# A minibinder at the surface of a thioesterase

The target was a thioesterase superfamily protein from Chloroflexaceae.

Target sequence: MDDITLQNRPAKAAAEERMAEIILPHQTNGYGTMFGGDVMALMDKAAAIAALRFCRLPVVTASTERIDFRTPIGQGEIVEAFSRVIYVGRRSMVVRVHLFAEHPLIGDRRLCTTGYFSMVAINPDGGPSPTVPQLLLLDDEARAEHAIGAEIHAAIAARRNAGKR

Starting binder sequence: GELTREEFFEEVERRLDERGVPSAFYRNYILAFFLIKKPGESPEDALARFEKIIDDADIDGAVSSEDLDALLEIMRELI

Backbone model:
């Protein structure tokens, strides 16, 4: 009966998803900079939003890749997370996340962190792993990011194969 | 029901932190658990089914099996 649902997975382009928040004191250390764990939590949430909206299935985080911490994020700053599905496997998605931060009264916006998240769709009914939509690549930026996502996906697969001896 | 959904998220994360497990990466797992729950399904049955779904997803090699076991144990204690 669920084969109609599987048949209705047309290819689609991924949207750039955005979220924003102000960094509060409890999210920062004694020097007023965001804890690395809270940075990762924000990025993981952004990645989940992009993956959920792309595939409309429950998702879990399978790995984090190539996290590039460039600058710290301070208390009271506005943080924006931009996330997009850049590569799709059978049931997995690579999501790119950029974090920007700015002082709310100055507006000196800067890229603070970039990272990639492997998100895996799960079958809410407990059956076979679901299929996610194929990814349409509509412009040169999407194609360039897709190439990065493909490298990350291949590296993950190589690690899993090396572990399955 | 004794814990709200929000209280459940918070208590799971608190217990993960106490064990030294990086709780930030497991929020999506908790969310996925609530998303797969069926109408009328007991929390215990939902969790058992969730455990099988996660096992069938074949996520090993990327997520610590010890950390995932800790998460599932904590969730089992709280439902």
């Amino acid at each position: 009966m669920d084969d109609i649902t599987l048949q209705n997975r047309p290819a689609k382009a991924a949207a750039e998803e955005r979220m924003a928040e102000i960094i509060l004191p409890h999210q920062t250390n004694g020097y007023g900079t965001m804890f690395g764990g809270d940075v990762m939590a924000l990025m993981d949430k952004a990645a989940a939003i992009a993956a959920l909206r792309f595939c409309r299935l429950p998702v879990v985080t399978a790995s984090t890749e190539r996290i590039d911490f460039r600058t710290p994020i301070g208390q009271g700053e506005i943080v924006e997370a931009f996330s997009r599905v850049i590569y799709v496997g059978r049931r997995s998605m690579v999501v790119r996340v950029h974090l920007f931060a700015e002082h709310p009264l100055i507006g000196d916006r800067r890229l603070c962190t970039t990272g990639y998240f492997s998100m895996v769709a799960i079958n809410p009914d407990g059956g076979p792993s679901p299929t996610v939509p194929q990814l349409l690549l509509l412009d040169d930026e999407a194609r360039a990011e897709h190439a990065i996502g493909a490298e990350i996906h291949a590296a993950i697969a190589a690690r899993r194969n090396a572990g399955k001896r | 029901g004794e814990l709200t959904r929000e209280e459940f998220f918070e208590e799971v994360e608190r217990r993960l932190d106490e064990r030294g497990v990086p709780s930030a990466f497991y929020r999506n797992y908790i969310l996925a658990f609530f998303l797969i729950k069926k109408p009328g399904e007991s929390p215990e049955d939902a969790l058992a089914r969730f455990e099988k779904i996660i096992d069938d997803a074949d996520i090993d090699g990327a997520v610590s099996s010890e950390d995932l076991d800790a998460l599932l144990e904590i969730m089992r204690e709280l439902i």

All structures and binding effects described here were computed, and none should be taken as an experimental finding.

## Helices 2 and 3

The first mutant changed binder Phe25 to Met and Tyr29 to Phe, both in helix 2. Phe25 had rested against target Met40 and Thr64, while Tyr29 touched target Val60 and hydrogen-bonded to the Thr61 backbone. With both substitutions, the binder was predicted to bind much as before, so the starting design remained the incumbent. Met25 met target Thr61 and Thr64, and Phe29, lacking a hydroxyl, kept only the Val60 contact.

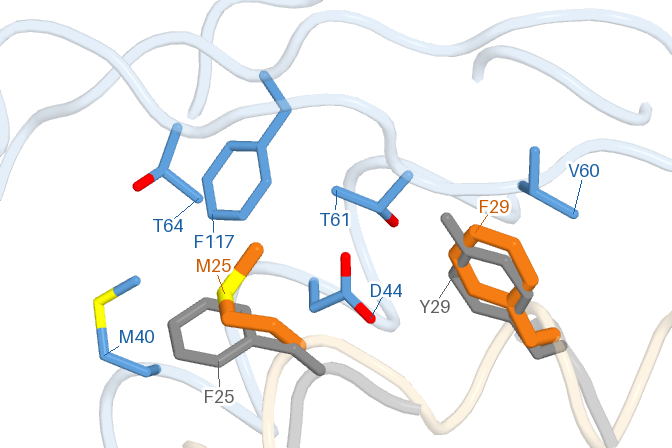
Phe25 to Met and Tyr29 to Phe, with old side chains gray, new ones orange, and target residues including Met40, Val60, Thr61 and Thr64 blue. The close-ups each come from a single predicted structure, whose polar contacts are dashed; a bond that most other predictions lack is treated as absent in the text.

Binder Ile59, which lay in helix 3 against target Ala62, was changed to Thr. According to the structural model, this decreased binding. Thr59 only grazed target Arg160, and a new contact between binder Asp56 and target Gly127 apparently did not replace the lost packing.

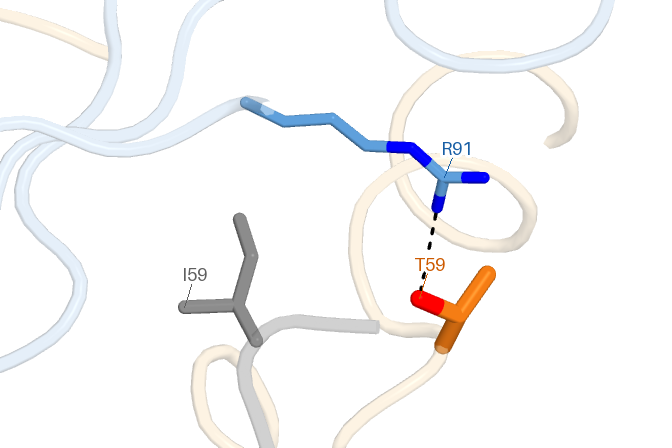
Ile59 to Thr near target Arg91, with the old binder overlaid on the new pose.

Binder Arg49 to Glu was paired with Asp58 to Asn. Arg49 had hydrogen-bonded to the backbone of target Pro124, and Asp58 had formed salt bridges with target Arg160 and Lys164. In the predictions, this mutant performed worse than the incumbent. Those interactions disappeared, although binder Asp56 gained a salt bridge to target Arg91. Either substitution could have been responsible.

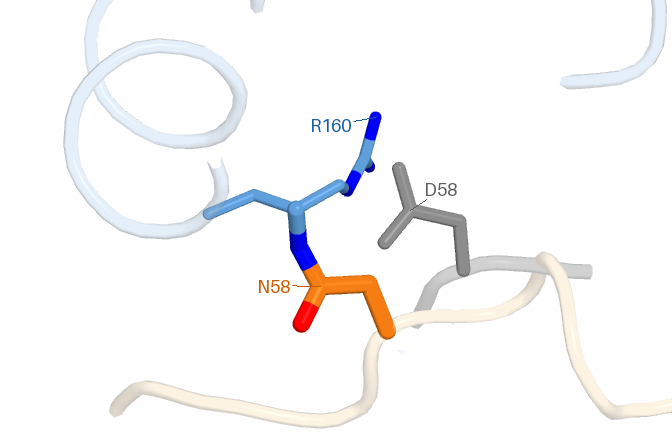
Asp58 to Asn near target Arg160, with the old binder overlaid on the new pose.

Binder Ala32, in helix 2, lightly touched target Pro58, Val59, Val60 and Ile122. When Ala32 to Ser was introduced, predicted binding was essentially unchanged, and the incumbent stood. The new hydroxyl bonded to the backbone of target Val59, perhaps only repaying the cost of removing it from water.

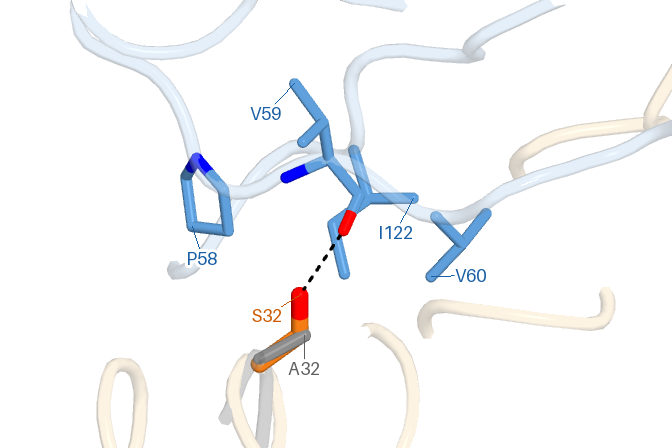
Ala32 to Ser among target Pro58, Val59, Val60 and Ile122.

Binder Asp56 to Thr came with Ile59 to Met. Asp56 had brushed target Arg91 and Gly126, and Ile59 had packed against target Ala62. Modeling suggested that the binder lost affinity. No reliable bound arrangement emerged, so contacts could not explain the loss.

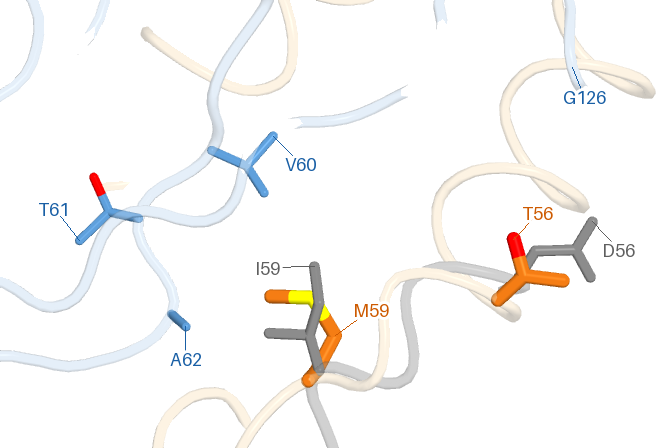
Asp56 to Thr and Ile59 to Met, with target Val60, Thr61, Ala62 and Gly126.

## Helix 2 against the target's helix and strand

Binder Asn28, which hydrogen-bonded to target Asp44 and Thr61, was changed to Gln. Once this was done, the binder was expected to grip more tightly, and the mutant became the incumbent. Gln28 kept the bond to Asp44, gave up the one to Thr61, and packed against Ala48 in the target's helix. Its extra methylene probably supplied the reach for that nonpolar contact.

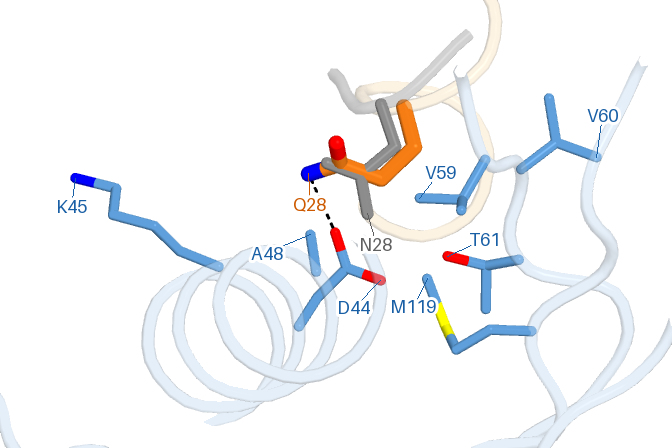
Asn28 to Gln, with target residues including Asp44, Ala48 and Thr61.

Binder Phe25 to Met was next combined with Ile36 to Val. In the incumbent, these residues touched target Thr64 and Pro124, respectively. With the pair in place, the binder was predicted to bind more tightly, and both were carried forward. Met25 reached target Thr61 as well as Thr64, Val36 retained Pro124, and binder Ala24 gained target Met40, although binder Asp58 lost its salt bridge to target Arg160. Flexible methionine may have fitted the strand better, but neither substitution was tested alone.

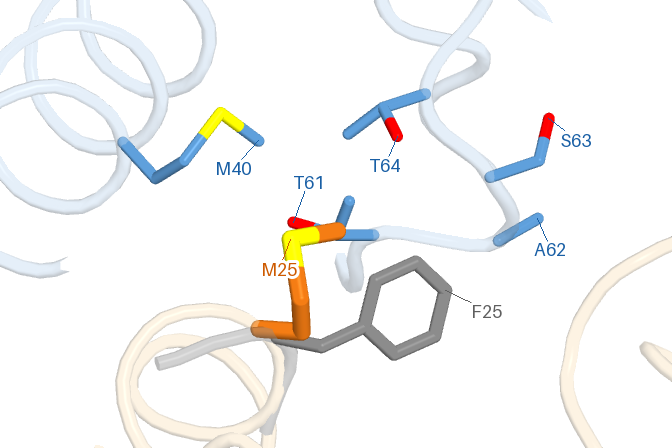
Phe25 to Met beside target Met40 and Thr61 through Thr64.

Binder Tyr29 to Phe was then made alone. The tyrosine lay on target Val60 and Thr61 and bonded to the latter's backbone. According to the model, binding was about the same, and Tyr29 stayed. Phe29 held only Val60, and binder Ile59 and Ala62 lost packing. New contacts from binder Gln28 to target Val60 and binder Asp58 to target Arg91 may have compensated.

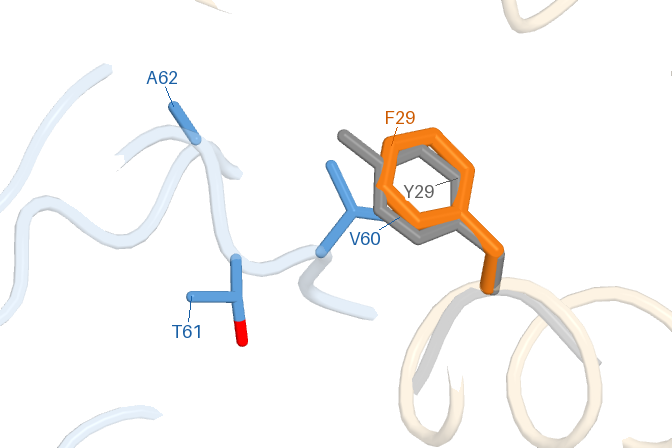
Tyr29 to Phe beside target Val60, Thr61 and Ala62.

## The end of helix 3 and the adjoining loop

Binder Tyr29 to Phe, at the same strand contact, was joined by Gly61 to Leu, at a loop position with no steady target partner. This mutant was computed to perform worse than the incumbent. Leu61 reached target Ala62, but binder Val63 lost its backbone hydrogen bond to that residue, and the tyrosine's bond was gone too. Since Phe29 alone had been tolerated, leucine seemed to disturb the loop in this setting.

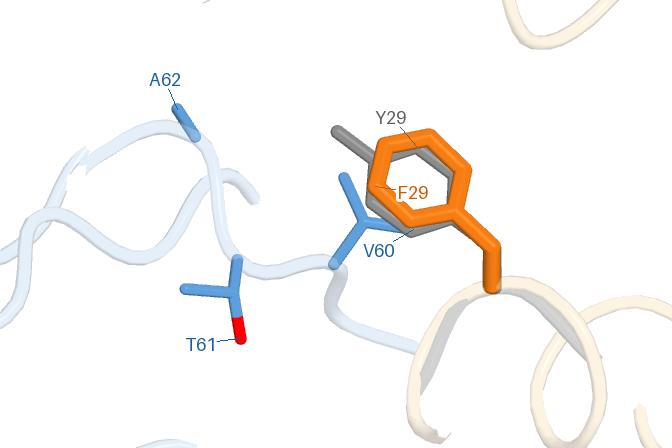
Tyr29 to Phe, with target Val60, Thr61 and Ala62.

Binder Gly61 to Leu was then paired with Ile59 to Glu, replacing an isoleucine that rested on target Val60 and Ala62. When these entered the incumbent, predicted binding improved, and both were kept. Glu59 formed a salt bridge with target Arg90 and, through its backbone, a hydrogen bond to target Arg160. Leu61 covered target Ala62 and Val120, while binder Asp60 paired with target Arg91 and touched Val120. Binder Ala57 lost its bond to target Arg91, and binder Ala62 its packing against target Ser63. Leucine plausibly took over the isoleucine's nonpolar role while the acids engaged the arginines, which would explain why its effect depended on its neighbors.

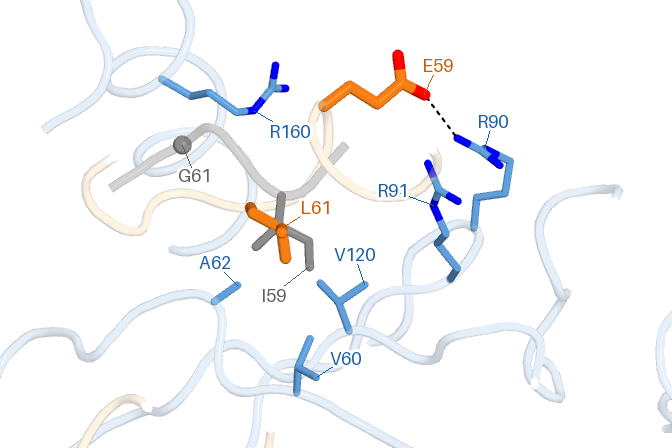
Ile59 to Glu and Gly61 to Leu near target Ala62, Arg90, Arg91, Val120 and Arg160, with the old binder overlaid on the new pose.

## The strand contact and its surroundings

Binder Tyr29 to Phe was next tried with Val63 to Ile. Tyr29 still bonded to target Thr61, while Val63 packed against target Ala62 and paired with its backbone. Modeling suggested a loss of affinity. Ile63 kept the packing, but binder residues 62 and 63 both lost their backbone bonds to the strand, and Phe29 touched only target Val60. The isoleucine's own share of the loss was unclear.

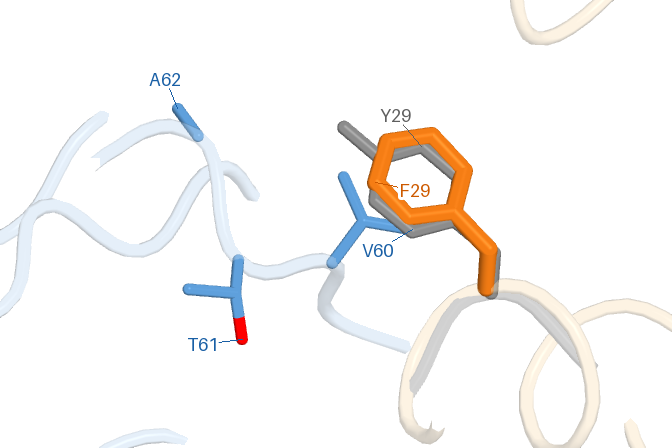
Tyr29 to Phe against target Val60, Thr61 and Ala62.

Another mutant coupled binder Tyr29 to Phe with Ala62 to Gly, at a residue whose backbone bonded to the target's own Ala62. Once these were made, the expected grip was looser than the incumbent's. Glycine preserved that bond, which needs no side chain, but Phe29 lost target Thr61, and binder Leu35 lost target Pro58.

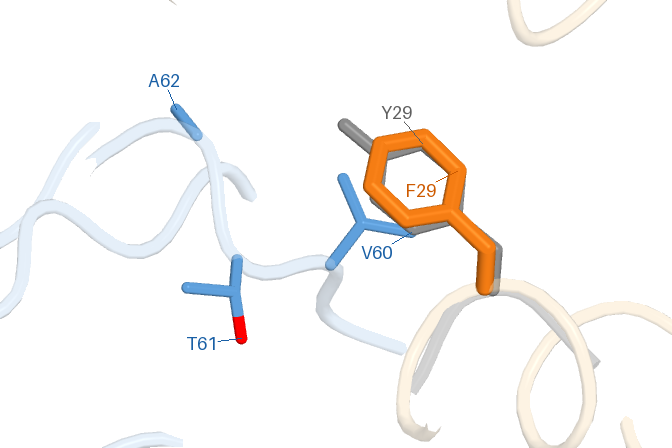
Tyr29 to Phe near target Val60, Thr61 and Ala62.

Binder Tyr29 to Phe was also paired with Lys38 to Arg, at a loop residue that had only skimmed target Asp125. With both in place, the binder was predicted to bind more loosely. Arg38 made a salt bridge with Asp125, apparently too little to offset the lost hydrogen bonds to target Thr61 and Ala62.

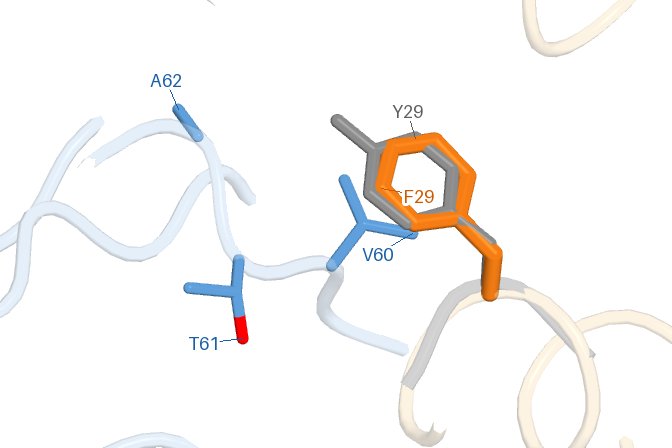
Tyr29 to Phe alongside target Val60, Thr61 and Ala62.

Binder Tyr26 to Phe and Tyr29 to Phe removed both hydroxyls from helix 2's tyrosines, of which only Tyr29 steadily touched the target. According to the model, binding decreased. Phe26 likewise found no lasting partner, Phe29 lost target Thr61, and binder Leu35 and Leu61 lost packing against target Pro58 and Ala62, respectively. Position 29 seemed the likelier cause.

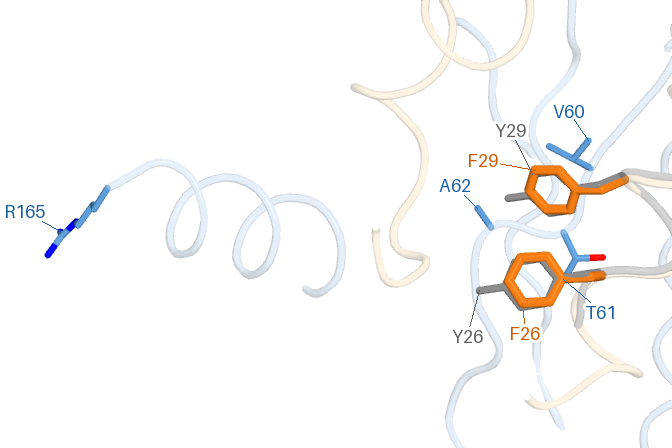
Tyr26 to Phe and Tyr29 to Phe, with target Val60, Thr61, Ala62 and Arg165.

## Aromatic and acidic side chains on the helices

Binder Phe50 to Lys came with Glu59 to Arg. Phe50 had made marginal contact with target Ile122, whereas Glu59 paired with target Arg90. In the predictions, this mutant performed far worse than the incumbent, and it could not be placed reliably on the target. Charge repulsion near the target's arginines and disruption of the binder's own packing by lysine were both possible causes.

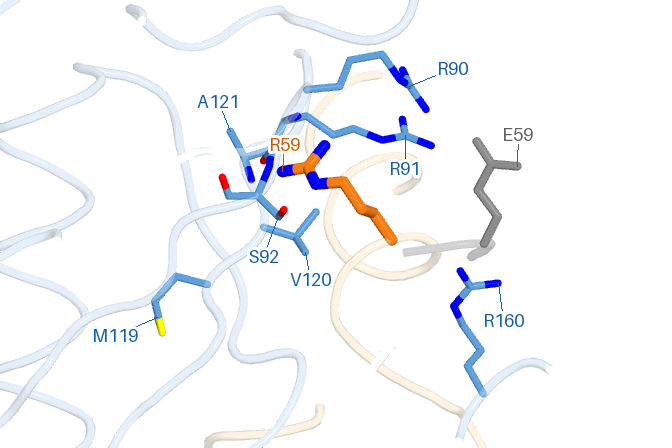
Glu59 to Arg near target Arg90, Arg91, Val120 and Arg160, with the mutant overlaid on the earlier design's pose.

Binder Phe50 to Leu, again beside target Ile122, was combined with Asp56 to Ser, at a residue whose backbone bonded to target Arg91. When these were introduced, computed binding was greatly weakened. Both contacts survived, so the interface offered no clear explanation. Phe50 may have supported the binder's fold, or the charge of Asp56 may have suited the nearby arginines.

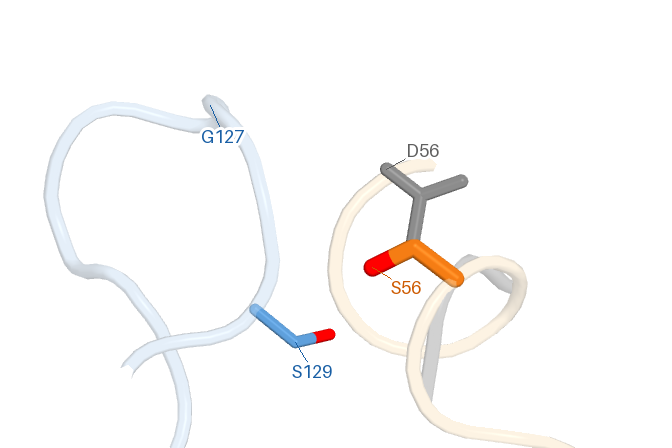
Asp56 to Ser, with target Gly127 and Ser129.

Binder Tyr29 to Phe was made alone in the current incumbent, where tyrosine still lay on target Val60 and Thr61 and bonded to the Thr61 backbone. Modeling suggested that the binder lost affinity. Phe29 retained only Val60, which binder Gln28 now also touched. The hydroxyl, dispensable earlier, seemed to matter once the loop's contacts had changed. Its removal might therefore have sufficed to weaken the paired Phe29 mutants of this incumbent.

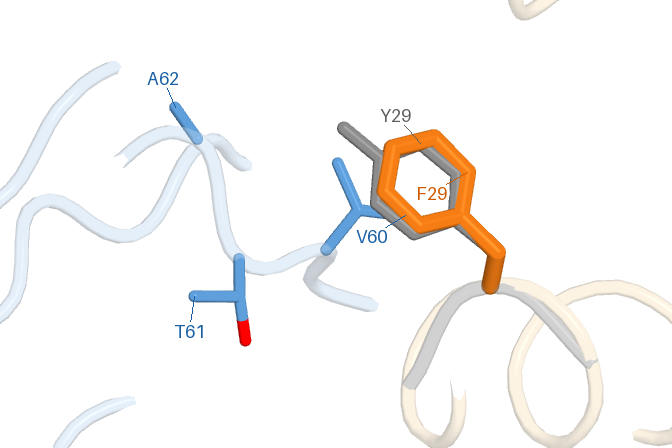
Tyr29 to Phe facing target Val60, Thr61 and Ala62.

## The interface as a whole

The best design carried Phe25 to Met, Asn28 to Gln, Ile36 to Val, Ile59 to Glu and Gly61 to Leu. It was predicted to bind far better than the starting design, with a confidently modeled interface.

Final binder sequence: GELTREEFFEEVERRLDERGVPSAMYRQYILAFFLVKKPGESPEDALARFEKIIDDADEDLAVSSEDLDALLEIMRELI

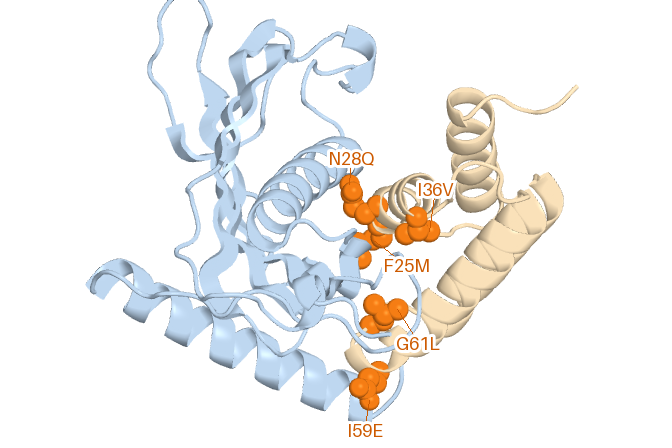
The final complex, with the target pale blue, the binder pale orange and side chains that differ from the start as orange spheres.

The predictions favored a binder that covered the target strand from Val60 to Thr64 and hydrogen-bonded to its backbone. This meant flexible, nonpolar Met at binder position 25, Tyr at 29, and backbone pairing from 62 and 63. Gln at 28 offered an amide long enough to engage both target Asp44 and Ala48. Nonpolar binder residues at 35, 36 and 53 covered target Pro58, Pro124 and Ile122, while binder Arg49 bonded to the Pro124 backbone. Acids at binder 59 and 60 matched target Arg90 and Arg91, with Leu at 61 supplying the adjacent packing.

The predictions argued against removing the binder's Tyr29 hydroxyl from this interface, placing Thr at 59, or adding Leu61 alongside Ile59 and Phe29. The largest predicted losses came from replacing binder Phe50 together with an acid at 56 or 59. An extra hydrogen bond or salt bridge did not by itself ensure tighter predicted binding.